A tryptophan on one strand of the target, an ABM domain-containing protein, marks the site this nanobody addresses. The site also takes in helices, loops and a scattering of charged side chains. Every verdict on binding here comes from scoring computed structures, and nothing is measured.

Target: MTATNASSGPGFAVLYRWRLHSGSESAFIEAWSKVSGLLRSERGSLGSRLHRGADGLWYSYAQWPSAEARDVAFALGSVDPVASAQMAKAVSERFPEIVLDPVADFMLPMGADGS

Starting nanobody: QVQLVESGGGLVQAGGSLRLSCAASGLTDDDYVVAWFRRAPGKEREFVAAIILRSERTYYADSVKGRFTISRDHAKNTVSLQMNSLRPEDTAVYYCAARRRSEYVGLTDADGYEYWGQGTRVTVSA

Numbering runs sequentially along each chain, without an antibody scheme. At the start, the binder's CDR3 lays Tyr104 against that tryptophan, Trp18, while CDR2 meets target Asp71 and CDR1 touches target Pro96. Each variant is built from and compared with the baseline, the best design so far.

## Variant 1: D31L

Q: Binder Asp31 in CDR1 lies near another acid, target Glu97. What happens if it becomes leucine?

A: D31L scores below the baseline and is dropped. Despite the neighboring charge, Asp31 rests on target Pro96 and hydrogen-bonds to the Glu97 backbone. Leucine's side chain cannot form that bond, which may matter, but the variant has no reliably predicted pose to inspect.

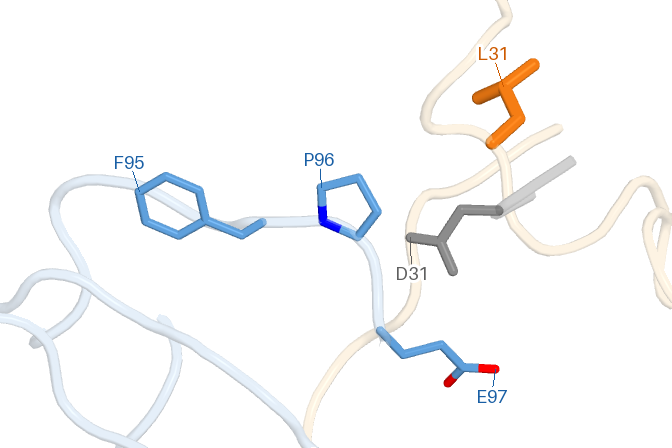
D31L is overlaid on the earlier design's pose, with the old side chain gray, the new one orange, and target Phe95, Pro96 and Glu97 blue. Dashes in these pictures mark polar contacts in a single prediction; the text counts only contacts that most of the models share.

## Variant 2: V105Y

Q: How does tyrosine compare with valine at binder position 105 in CDR3?

A: V105Y scores far above the baseline and is kept. Valine only grazes target Phe74, Ser78 and Ser84, whereas tyrosine lies against the helical residues Ser84 and Ala88. Its longer, flat side chain probably covers surface that valine cannot reach. Nearby, hydrogen bonding to target Ser78 shifts from binder Gly106 and Asp109 to the Tyr104 backbone.

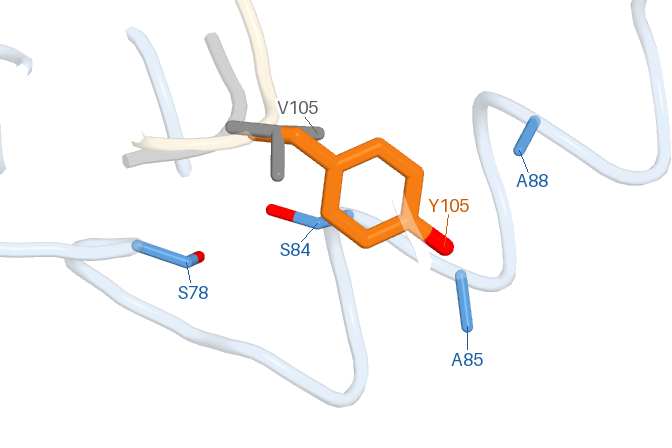
V105Y is shown with target Ser78, Ser84, Ala85 and Ala88.

## Variant 3: D31E

Q: What if binder Asp31 keeps its charge but grows by one carbon?

A: D31E scores below the baseline, so aspartate stays. Glutamate gives up the contacts with target Pro96 and Glu97 and finds no stable replacement. Binder Arg54 also loses its salt bridge to Glu97. Side-chain length seems to matter here even when charge is preserved.

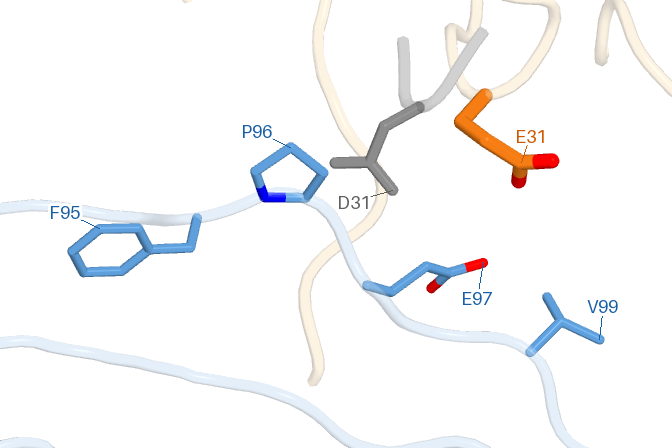
D31E appears beside target Phe95, Pro96, Glu97 and Val99.

## Variant 4: D31W

Q: How does tryptophan fare at the same CDR1 position?

A: D31W scores below the baseline and is set aside. The ring touches target Pro96, but the hydrogen bond to Glu97 disappears, as does binder Arg54's salt bridge. Binder Arg100 leaves Pro96 and sits near the like charge of target Arg94. The added bulk appears to disturb its neighbors.

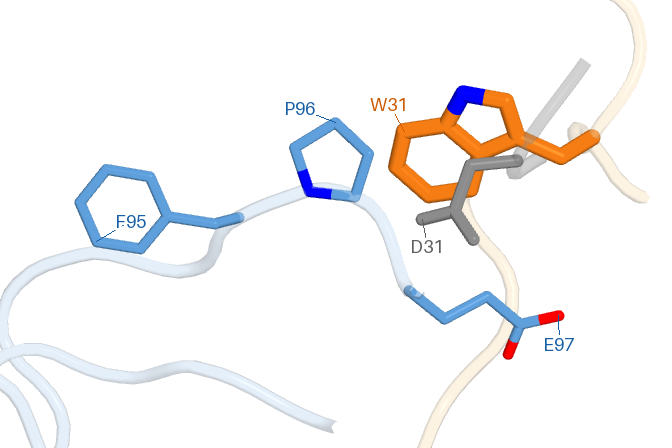
D31W is drawn with target Phe95, Pro96 and Glu97.

## Variant 5: T108I

Q: Binder Thr108 in CDR3 faces a target loop. What does isoleucine do there?

A: T108I scores above the baseline and joins V105Y in the design. Threonine barely reaches target Ala75, Leu76 and Gly77, while isoleucine settles against Leu76 and Gly77. A slightly larger, nonpolar side chain plausibly suits this nonpolar stretch better than a hydroxyl does.

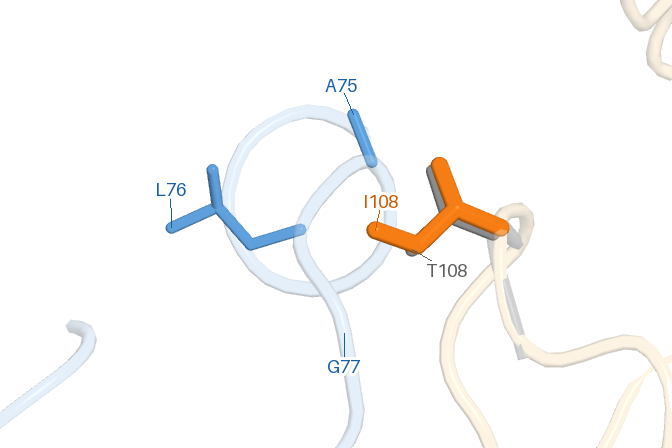
T108I is shown beside target Ala75, Leu76 and Gly77.

## Variant 6: G106H

Q: What follows when binder Gly106 in CDR3 acquires a histidine side chain?

A: G106H scores far below the baseline, and glycine remains. Glycine lightly brushes target Phe74 and the loop from Leu76 to Ser78. With histidine, the prediction finds no dependable placement for the binder. The ring may lack room, or CDR3 may need a backbone shape that glycine adopts more easily.

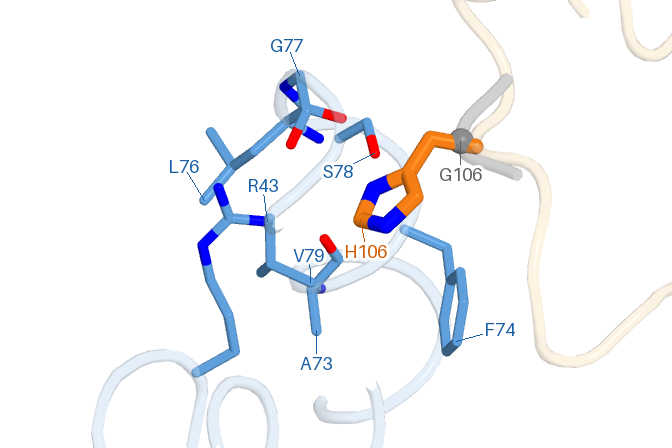
G106H appears among target residues including Phe74, Leu76, Gly77 and Ser78.

## Variant 7: Y59I+Y105K

Q: Two binder tyrosines change together, Tyr59 in CDR2 to isoleucine and Tyr105 in CDR3 to lysine. What is the result?

A: Y59I+Y105K scores below the baseline, so both tyrosines stay. Position 59 keeps target Ala75 but loses Asp71, and position 105 keeps target Ser84 but loses Ala88. Binder Leu107 also parts from Ala75. Thinner packing may outweigh the hydrogen bonds regained with target Ser78, though neither mutation can be blamed individually.

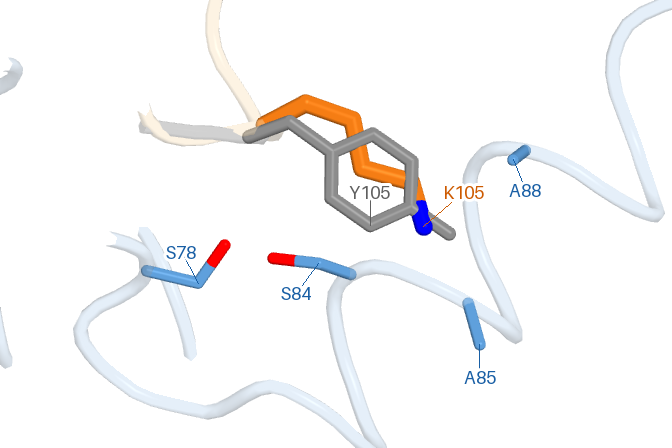
The Y105K mutation is shown with target Ser78, Ser84, Ala85 and Ala88.

## Variant 8: R100L+S102D

Q: In CDR3, binder Arg100 becomes leucine and Ser102 becomes aspartate. How does the pair fare?

A: R100L+S102D scores above the baseline, and both mutations carry forward. Leucine covers the same target residues as arginine, Arg94, Phe95 and Pro96, without placing a positive charge beside Arg94. Ser102 hardly meets the target, whereas Asp102 forms a salt bridge with Arg94. Better charge matching is a likely explanation, although the two contributions are not separated. The gain comes even though binder Asp31 and Arg54 lose their bonds to target Glu97.

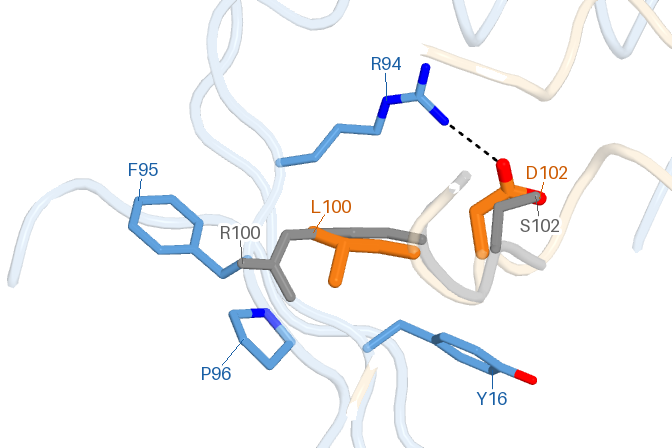
R100L+S102D is drawn with target Tyr16, Arg94, Phe95 and Pro96.

## Variant 9: E114D

Q: Binder Glu114 in CDR3 also pairs with target Arg94. What does shortening it to aspartate do?

A: E114D scores about level with the baseline and is not adopted. Aspartate keeps the salt bridge but loses glutamate's packing against Arg94, suggesting that either length serves when the charge pair survives.

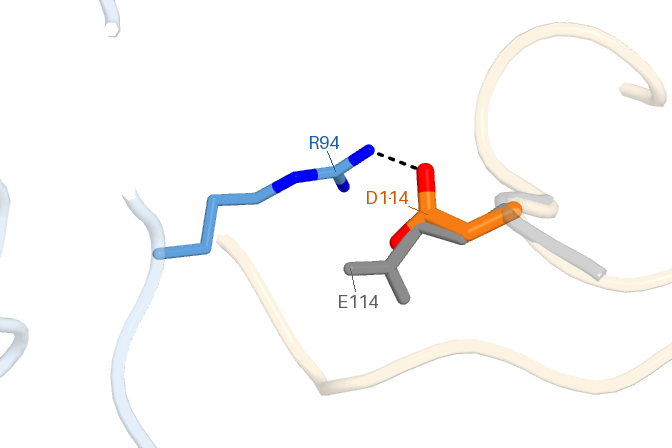
E114D is shown next to target Arg94.

## Variant 10: D31S

Q: What happens with serine in place of binder Asp31?

A: D31S leaves the score essentially unchanged, and Asp31 stays. Both residues touch target Pro96, and with serine, binder Arg54 regains its contacts with target Glu97 and Val99. Together with the three larger replacements, this suggests that small size counts for more than charge, although serine is tested on a later baseline.

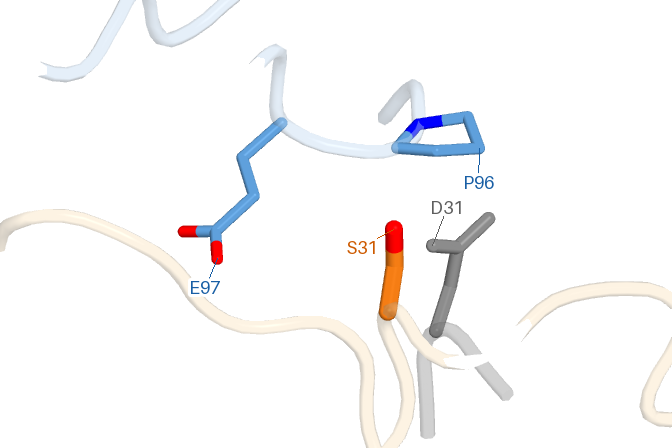
D31S appears with target Pro96 and Glu97.

## Variant 11: R101P+E103I

Q: How does CDR3 respond when binder Arg101 becomes proline and Glu103 becomes isoleucine?

A: R101P+E103I scores far below the baseline and is discarded. Proline keeps contact with target Glu97 but loses arginine's salt bridge to Asp71 and its packing against Arg70. Isoleucine trades glutamate's hydrogen bonds with target Trp32 and Ser60 for added packing against Trp32, Val35 and Met87. The lost polar bonds or a stiffer backbone could be responsible, but this variant alone cannot divide the blame.

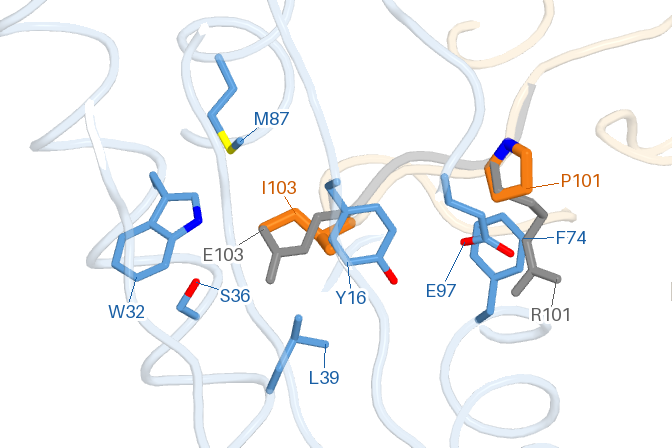
R101P+E103I is shown with target residues including Tyr16, Trp32, Met87 and Glu97.

## Variant 12: Y104G

Q: What if binder Tyr104 in CDR3 loses its whole side chain?

A: Y104G scores roughly even with the baseline, which keeps its tyrosine. The ring's packing against target Trp18, Ser84, Met87 and Ala88 vanishes, along with a backbone hydrogen bond to Ser78, but the one to Ser84 survives. Binder Asp102 gains a hydrogen bond to Trp18, and Tyr105 gains one to the backbone of target Ala85. These may compensate, though the contacts do not fully explain so small an effect.

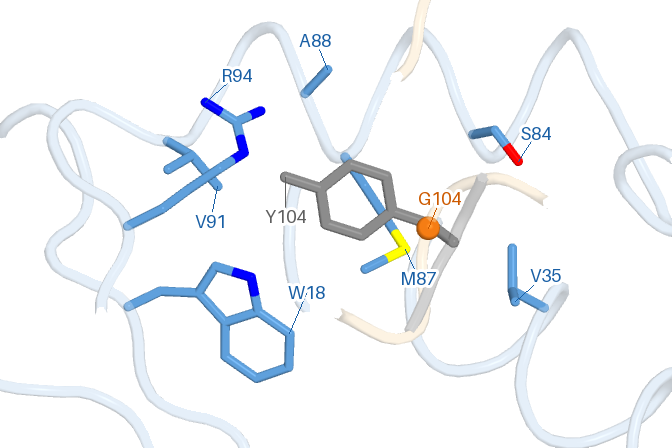
Y104G is drawn among target residues including Trp18, Ser84, Met87 and Ala88.

## Variant 13: R101P

Q: What does proline at binder position 101 do on its own?

A: R101P scores below the baseline, so arginine is retained. Again the salt bridge to target Asp71 and the contact with Arg70 go, leaving only Glu97. Arginine seems worth having despite the like charge of Arg70, although proline's rigidity may also hurt. The drop is smaller than with R101P+E103I, implying that E103I adds a cost in that pairing.

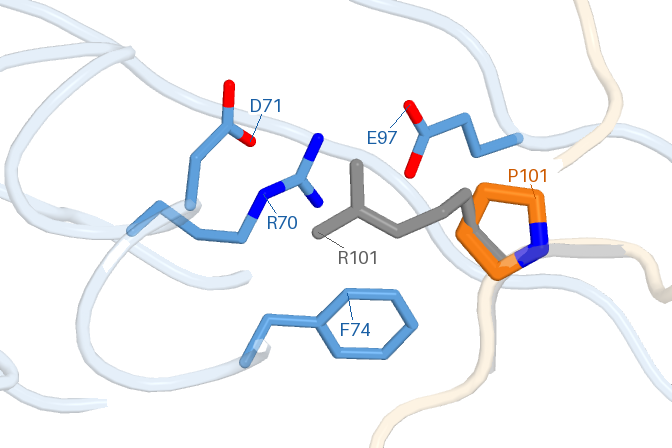
R101P appears with target Arg70, Asp71, Phe74 and Glu97.

## Variant 14: E103I+Y104G

Q: How do isoleucine at binder position 103 and glycine at 104 behave together?

A: E103I+Y104G scores on a par with the baseline, and neither mutation is taken up. Ile103 lacks glutamate's hydrogen bonds but nestles among target Tyr16, Trp32, Val35, Phe74 and Met87, while Gly104 keeps the backbone bond to Ser84. Since Y104G alone is also neutral, E103I brings no evident gain or cost here. Nonpolar packing may replace the polar bonds when the neighboring residues allow it.

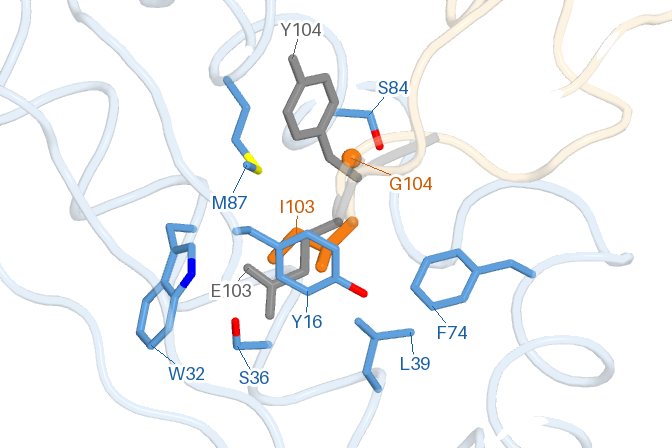
E103I+Y104G is shown with target residues including Tyr16, Trp32, Phe74, Ser84 and Met87.

## Variant 15: Y105I

Q: How does isoleucine compare with tyrosine at binder position 105?

A: Y105I scores far below the baseline and is rejected. Tyrosine's contacts with target Ser84 and Ala88 disappear, and isoleucine merely skims Phe74. Binder Tyr104 also loses its backbone bond to target Ser78, and Leu107 its packing against Phe74. Like the original valine, isoleucine branches close to the backbone and seems unable to lie along the helix.

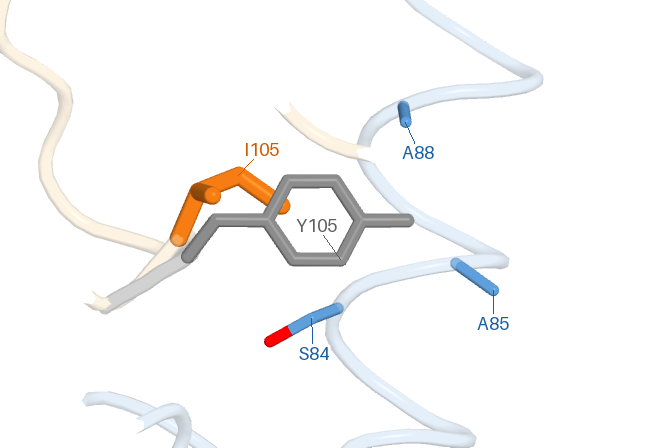
Y105I is drawn beside target Ser84, Ala85 and Ala88.

## Variant 16: Y59H

Q: What does histidine do in place of binder Tyr59 in CDR2?

A: Y59H scores about the same as the baseline, so tyrosine stays. Either ring rests on target Ala75, and binder Arg57 adds packing against target Asp71. The smaller ring appears sufficient for this contact.

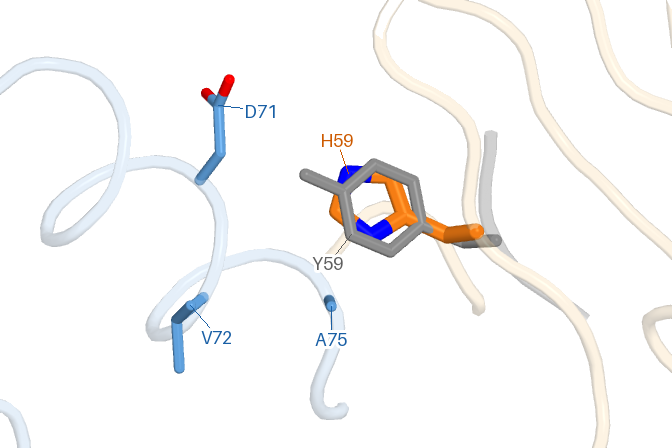
Y59H appears with target Asp71, Val72 and Ala75.

## What the target wants

The best design is variant 8, which carries R100L+S102D+V105Y+T108I. It scores far above the starting nanobody, and its interface is predicted with confidence.

Final nanobody: QVQLVESGGGLVQAGGSLRLSCAASGLTDDDYVVAWFRRAPGKEREFVAAIILRSERTYYADSVKGRFTISRDHAKNTVSLQMNSLRPEDTAVYYCAARLRDEYYGLIDADGYEYWGQGTRVTVSA

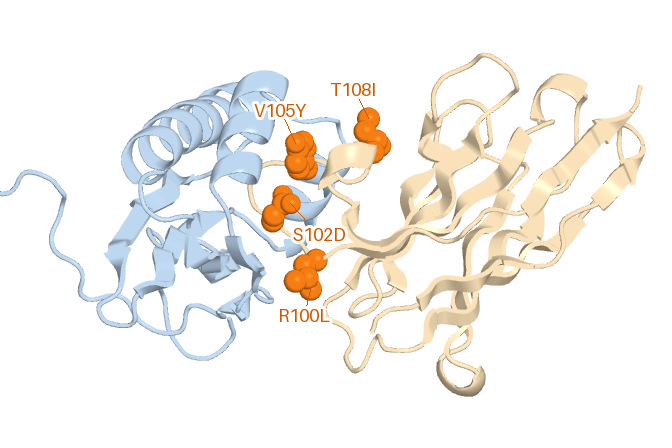
The final complex shows the target in pale blue and the binder in pale orange, with side chains that differ from the start as orange spheres.

CDR3 carries most of the modelled interface. The predictions favor tyrosine at binder position 105, reaching target Ser84 and Ala88, and a nonpolar side chain at 108 against target Leu76 and Gly77. Around target Arg94, they favor leucine at 100 together with aspartate at 102, and accept either acid at 114. They also favor keeping binder Arg101 paired with target Asp71. Binder Arg57 and Leu107 contribute contacts too, but no variant tests them.

Other binder positions allow some choice. Position 59 accepts tyrosine or histidine, and 31 accepts a small polar residue. Position 104 can lose its ring while keeping a backbone bond to target Ser84. Glutamate at 103 bonds to target Trp32 and Ser60, and isoleucine there is tolerated beside Gly104 but costly with Pro101.

For predicted binding, the changes to avoid in the binder are a larger side chain at 31, proline at 101, valine or isoleucine at 105, and a bulky residue such as histidine in place of Gly106.